Client: I have a nanobody against an HTH gntR-type domain-containing protein from Thermoanaerobaculum. How does it sit on the target?

Target sequence: MNLNLDPTDPTPLWSQLAQRLRELVATGRLAPGDPVPSVRVLARQLTLNPATVSKALQALVAEGVFTVRRGEGTFVAPDPPRMSDQQRRQALAKAAFGYAVQARTLRASLGEAQDALAQQWAQLDQNRGEP

Starting nanobody: QVQLQESGGGLVQAGGSLRLSCAVSGIIFYELIMYWYRQAPGKQRELVAIIYLFGGTDYADSAKGRFTISRDNTKNTVYLQMDNLKPEDTAVYYCNAEGVDGSYWGQGTQVTVSS

Modelled complex:
């Protein structure tokens, strides 16, 4: 499955897509200046409504993550905006709270949850260099 | 004039490795889903591996753990790294591109694995 979008998640699909694309930029899978496929291509290949894709891309352009070049398409911005240290800490806390709730729903111990997170972190480092 | 040109095939002993390449021109590469297929003599063409727009992959059961598909969007090229090759991997290997407006095939490259 491409990008792991979940239509049963209460988060709207456009927001899920925007978040997945943001993650690709943050992990280096999409580098500054890289071209982004068009709305038509993404909608068809991801089996999404074009309006959903357009909304996600427009949000990322508004945030400065992507930029539009007239007549050429959408690209990863050369220098995406950085969060302040306070904003970054708050975003991490919010994400950690969501993860902790899910882990407790699965009856995971704190140790199990920490180990799973550490494993996924290590996988991201390996995947950056993977061909 | 869309062109897919495979290279890297050849003769290799069992247990060896080969890396196939498929260079794509005449179409916007980063908008393509790329595939590797193979066809052994007397058999139907079968899927080997898929690489999606953003680097997600899928493999046929026969390829899992031994073959790795990758893409380089700056070189407009898809690769198939084949390790621990077996005589049953002997086939013509084809790259295939799926775009919004259609599907395109390369001419194929022969891989022969001797026992």
């Amino acid at each position: 499955m491409n990008l792991n979008l979940d239509p049963t998640d209460p988060t709207p699909l456009w927001s899920q897509l925007a978040q997945r694309l943001r993650e690709l930029v943050a992990t280096g899978r999409l580098a500054p200046g890289d071209p982004v496929p068009s709305v038509r291509v993404l909608a068809r290949q991801l089996t999404l409504n074009p309006a959903t894709v357009s909304k996600a891309l427009q949000a990322l352009v508004a945030e400065g993550v992507f930029t539009v070049r007239r007549g050429e398409g959408t690209f990863v911005a050369p220098d995406p905006p950085r969060m302040s240290d306070q904003q970054r800490r708050q975003a991490l806390a919010k994400a950690a709270f969501g993860y902790a709730v899910q882990a407790r729903t699965l009856r995971a111990s704190l140790g199990e949850a920490q180990d799973a997170l550490a494993q996924q972190w290590a996988q991201l480092d390996q995947n950056r260099g993977e061909p | 004039q869309v062109q897919l040109q495979e290279s890297g095939g050849g003769l290799v002993q069992a247990g060896g490795s080969l890396r196939l390449s498929c260079a794509v021109s005449g179409i916007i590469f980063y908008e393509l889903i790329m595939y590797w297929y193979r066809q052994a003599p007397g058999k139907q063409r079968e899927l080997v591996a898929i690489i999606y727009l953003f680097g997600g992959t899928d493999y046929a059961d026969s390829a899992k753990g031994r073959f790795t598909i990758s893409r380089d969007n700056t070189k407009n090229t898809v690769y198939l790294q084949m390790d621990n090759l077996k005589p049953e991997d002997t086939a013509v290997y084809y790259c295939n591109a799926e775009g919004v407006d259609g599907s395109y095939w390369g001419q194929g490259t022969q891989v022969t694995v001797s026992s």

Consultant: The predictions give it no dependable placement, so I can't assign it contacts. Every structure and binding effect we discuss is computed, not measured. Numbering runs sequentially along each chain, without an antibody scheme.

Client: Then the starting design is the current lead. How would Leu53Ala, in its CDR2, change the interaction?

Consultant: It is predicted to weaken it. Alanine removes most of a hydrophobic side chain, but the nanobody remains unplaced, so contacts offer no explanation.

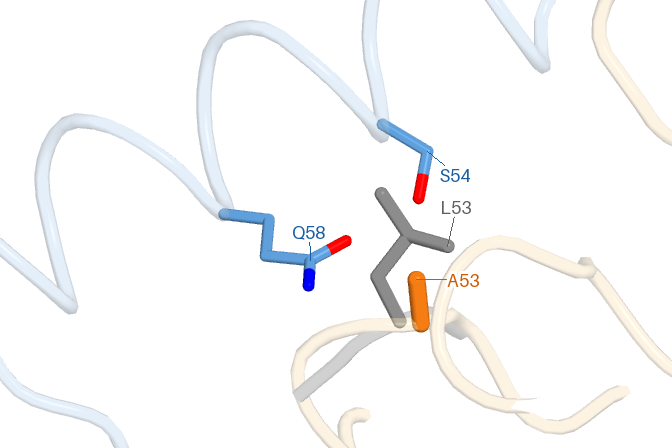
Leu53Ala near target Ser54 and Gln58, with the old binder overlaid on the new pose, the old side chain gray, the new one orange and target residues blue. Throughout, dashed lines are the polar contacts of just the one model drawn; the discussion ignores those that don't recur across predictions.

Client: Judge Leu32Ala, the same trimming in CDR1. Does binding drop?

Consultant: Yes, predicted binding drops. Neither version settles on the target, leaving the cause unclear.

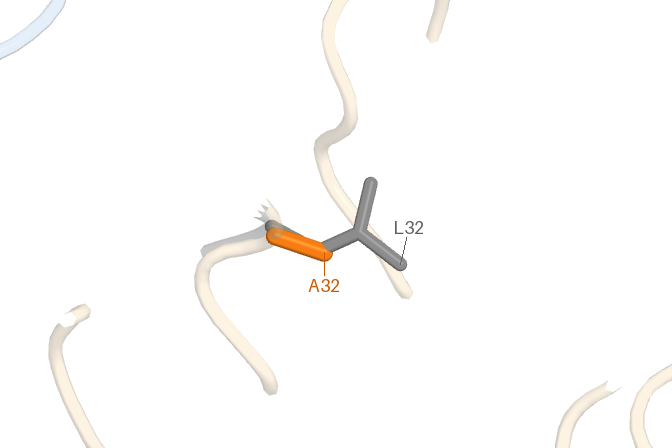
Leu32Ala, with no target residue close enough to draw.

Client: Suppose Glu31Val + Tyr52Thr + Val100Asp were introduced, one in each CDR. What would happen?

Consultant: Binding would probably weaken. There is still no reliable pose, and I can't separate the substitutions' effects.

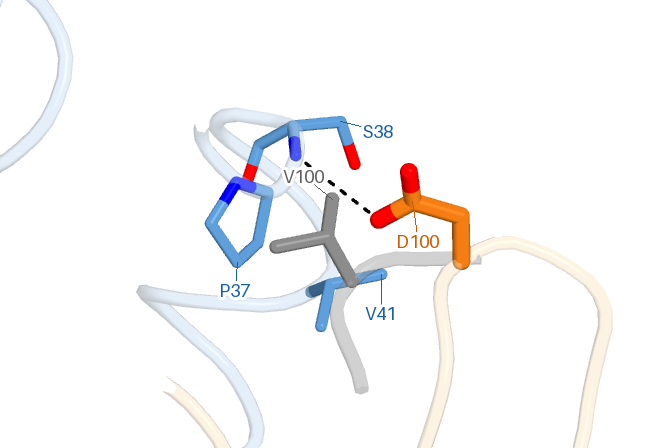
Val100Asp near target Pro37, Ser38 and Val41, with the old binder overlaid on the new pose.

Client: Does binding rise after Phe54Ile in CDR2?

Consultant: No, it is predicted to fall. A branched side chain replaces an aromatic ring, though without a trustworthy pose I can't say what is lost.

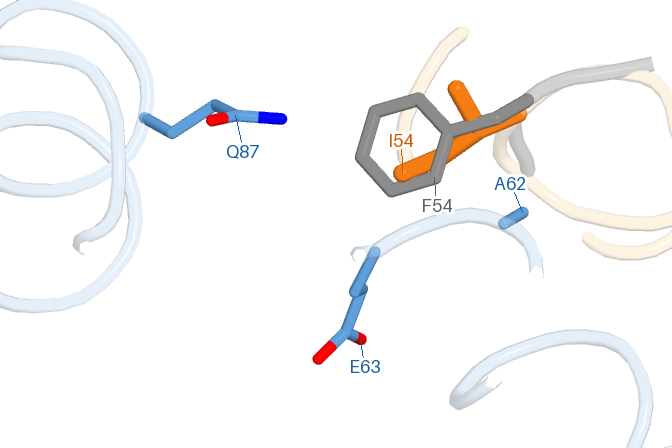
Phe54Ile near target Ala62, Glu63 and Gln87, with the old binder overlaid on the new pose.

Client: Would ordering Tyr52Lys, also in CDR2, give me a better binder than I have now?

Consultant: No, a worse one is expected. The placement stays uncertain, with no identifiable partner for the lysine.

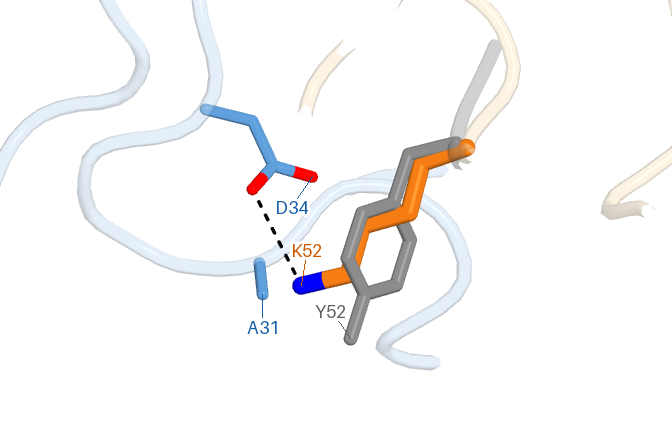
Tyr52Lys near target Ala31 and Asp34, with the old binder overlaid on the new pose.

Client: How would Leu32Ala + Leu53Val + Gly56Ile change the interaction?

Consultant: They are predicted to strengthen it, and this becomes the current lead. The nanobody now has a defined pose. Its Val53 rests against target Met1, Pro37 and Gln45, and its Ile56 against Met1 and Leu3, while Ala32 makes no consistent contact. CDR2 plausibly fits this largely hydrophobic patch better, but this round can't apportion credit.

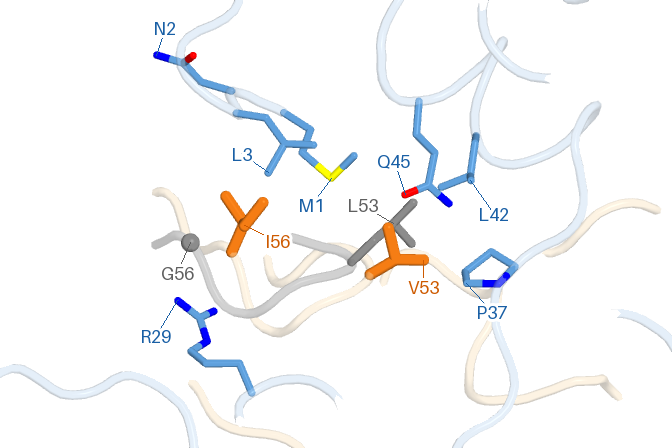
Leu53Val + Gly56Ile among target Met1, Leu3, Pro37, Leu42 and Gln45.

Client: Judge Val53Leu, which restores the original residue against target Met1, Pro37 and Gln45. Does binding drop?

Consultant: Yes, it drops in the prediction, and the pose becomes uncertain. That isolates valine as a contributor. Its compact, branched shape may fit where leucine reaches too far.

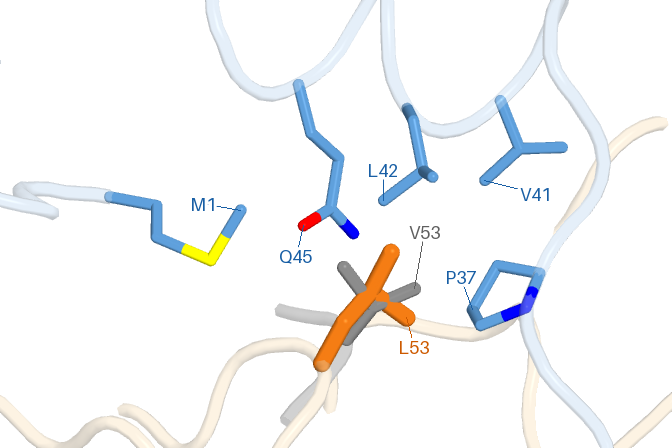
Val53Leu beside target Met1, Pro37, Val41, Leu42 and Gln45.

Client: Binder Tyr52 lies against target Met1. Suppose Tyr52Asn were introduced?

Consultant: Binding would probably weaken sharply, with no dependable pose left. Asparagine may be too short to replace the ring's packing or reach another partner.

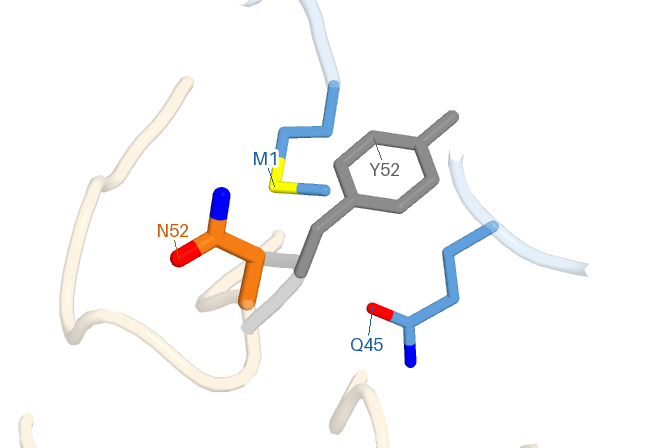
Tyr52Asn beside target Met1 and Gln45.

Client: Does binding rise after Tyr30Met + Val53Trp + Gly55Asp? Tyr30 in CDR1 covers target Pro35 and Pro37, Val53 meets Met1, Pro37 and Gln45, and Gly55 just grazes Arg29.

Consultant: No, predicted binding falls steeply and the placement is lost. Tryptophan might crowd the valine's site, but losing the tyrosine ring or the glycine's flexibility could matter too.

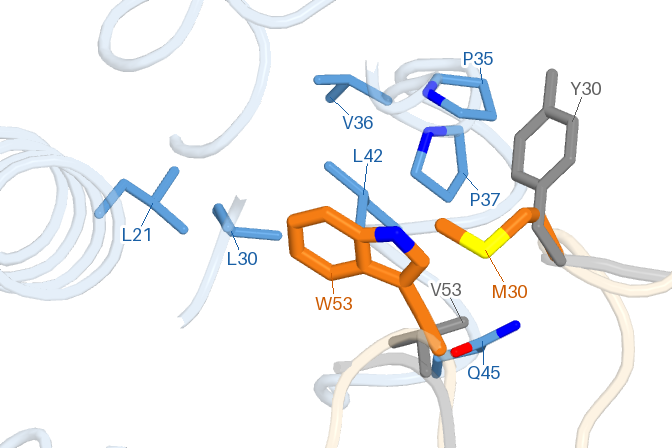
Val53Trp + Tyr30Met among target residues including Pro35, Pro37, Leu42 and Gln45.

Client: Val100 in CDR3 only brushes target Val41. Would ordering Val100Thr give me a better binder?

Consultant: Yes, a better one by prediction, so it joins the current lead. Thr100 brushes Val41 just as lightly, so contacts don't explain the gain. A similarly shaped but more polar side chain may suit this rim position.

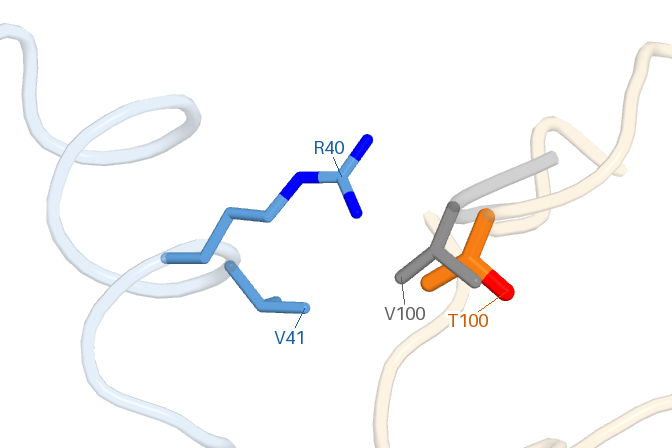
Val100Thr beside target Arg40 and Val41.

Client: Binder Phe54 nestles among target Leu21, Leu24, Leu30, Pro37 and Leu42. How would Phe54Asn change the interaction?

Consultant: It is predicted to weaken it greatly, leaving the nanobody without a settled position. A small polar amide is probably a poor filling for this leucine-lined pocket.

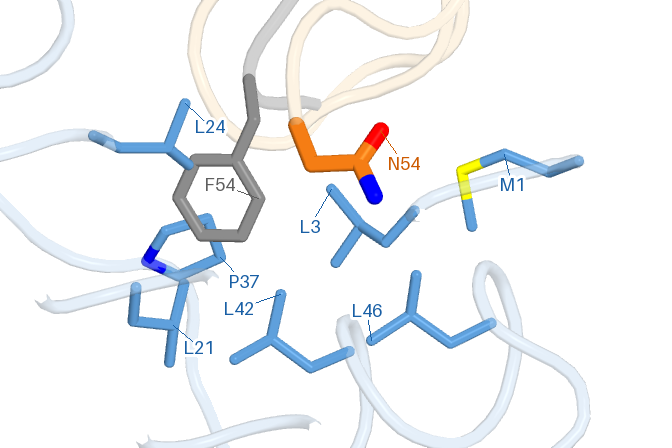
Phe54Asn overlaid on the earlier design's pose, near target residues including Leu21, Leu24, Pro37 and Leu42.

Client: Judge Ile56Leu, where the isoleucine touches target Met1 and Leu3. Does binding drop?

Consultant: Yes, modelled binding drops. Leu56 keeps Leu3 but loses Met1. The two side chains are the same size, so the position of the branch probably matters.

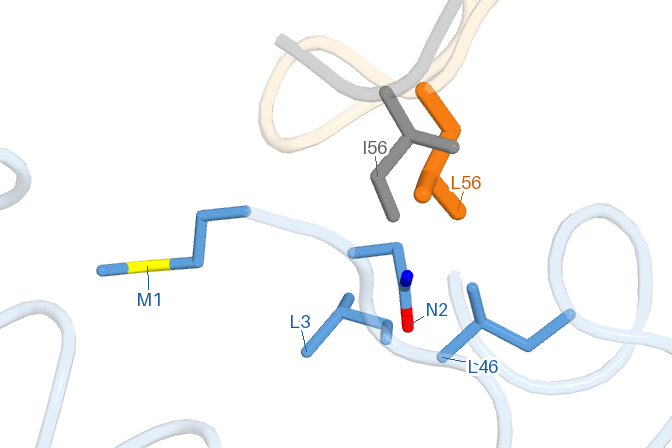
Ile56Leu beside target Met1, Asn2, Leu3 and Leu46.

Client: Suppose Phe54Leu were introduced, where the ring meets those target leucines and Pro37?

Consultant: Binding would probably weaken. Leu54 still touches Leu21, Leu24, Leu30 and Leu42 but misses Pro37, while binder Tyr30 picks up target Val36. Leucine seems to supply suitable chemistry without filling the pocket as fully.

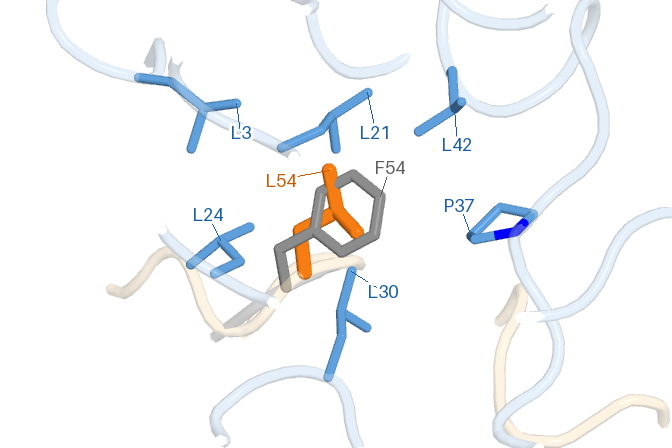
Phe54Leu among target Leu3, Leu21, Leu24, Leu30, Pro37 and Leu42.

Client: Does binding rise after Tyr52Lys in the current lead, where the tyrosine leans on target Met1?

Consultant: Yes, predicted binding rises greatly, and the substitution is carried forward. Lys52 hydrogen-bonds to the backbone of target Gln45. Binder Thr57 gains a backbone-to-backbone hydrogen bond with Met1, although Ile56 loses its contact there. Lysine probably reaches a carbonyl that asparagine cannot. It hurt the starting design, so its benefit seems to depend on CDR2 already being seated.

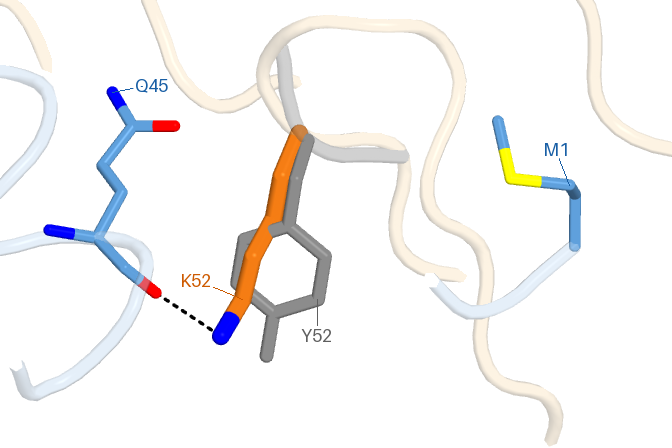
Tyr52Lys beside target Met1 and Gln45.

Client: Would ordering Tyr30Gln give me a better binder? The tyrosine covers target Pro35 and Pro37.

Consultant: No, a much worse one is predicted. Gln30 only skims Pro35, and binder Glu31 loses both its packing against Pro37 and its hydrogen bond to the Ser38 backbone. Aromatic rings pack well against prolines, and this one may also hold its neighbor in place.

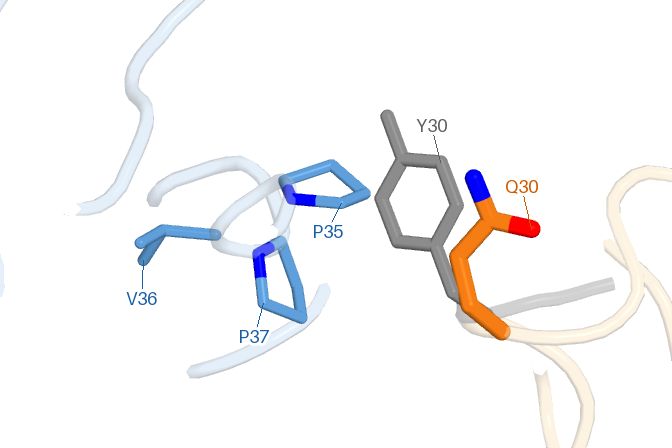
Tyr30Gln beside target Pro35, Val36 and Pro37.

Client: How would Phe54Tyr change the interaction in the pocket of target Leu21, Leu24, Leu30, Pro37 and Leu42?

Consultant: It is predicted to weaken it greatly. Tyr54 touches the same residues and binder Lys52 gains packing against target Gln45, but Thr57 loses its backbone-to-backbone bond with Met1. Burying a hydroxyl among leucines is probably costly and may shift the loop.

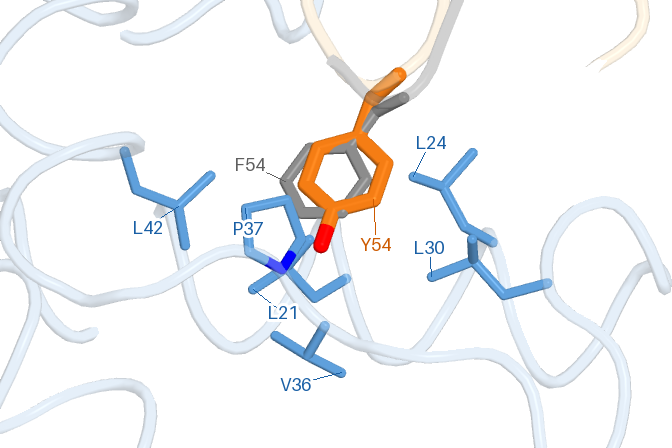
Phe54Tyr among target Leu21, Leu24, Leu30, Val36, Pro37 and Leu42.

Client: Which design is best overall?

Consultant: The one carrying Leu32Ala + Tyr52Lys + Leu53Val + Gly56Ile + Val100Thr. It has a confidently modelled interface and is predicted to bind far better than the start.

Final nanobody: QVQLQESGGGLVQAGGSLRLSCAVSGIIFYEAIMYWYRQAPGKQRELVAIIKVFGITDYADSAKGRFTISRDNTKNTVYLQMDNLKPEDTAVYYCNAEGTDGSYWGQGTQVTVSS

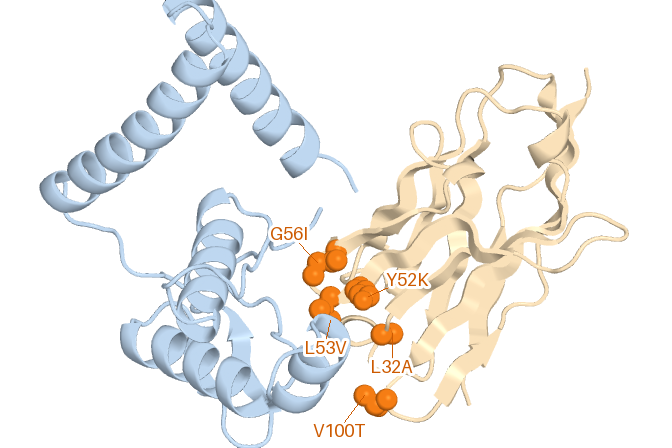
The final complex, with the target pale blue, the binder pale orange and side chains that differ from the start as orange spheres.

Client: So what does this target want from a binder?

Consultant: The predictions favor a hydrophobic core supplied by CDR2: Phe54 in the target's leucine pocket, compact Val53 against Pro37, Leu42 and Gln45, and Ile56 against Leu3. In CDR1, they favor the Tyr30 ring over target Pro35 and Pro37.

Polar contacts surround that core. Long Lys52 bonds to the backbone of target Gln45, and binder Thr57 to that of Met1. Binder Glu31 bonds to the Ser38 backbone, Ile33 rests against Gln45, and Glu98 forms a salt bridge with Arg44, though no round tests Glu31, Ile33, Thr57 or Glu98 alone. At the rim, threonine is preferred to valine at binder position 100.

On the binder, the predictions argue against a smaller side chain or a polar group at 54, leucine at 53 or 56, short asparagine at 52, and giving up the ring at 30.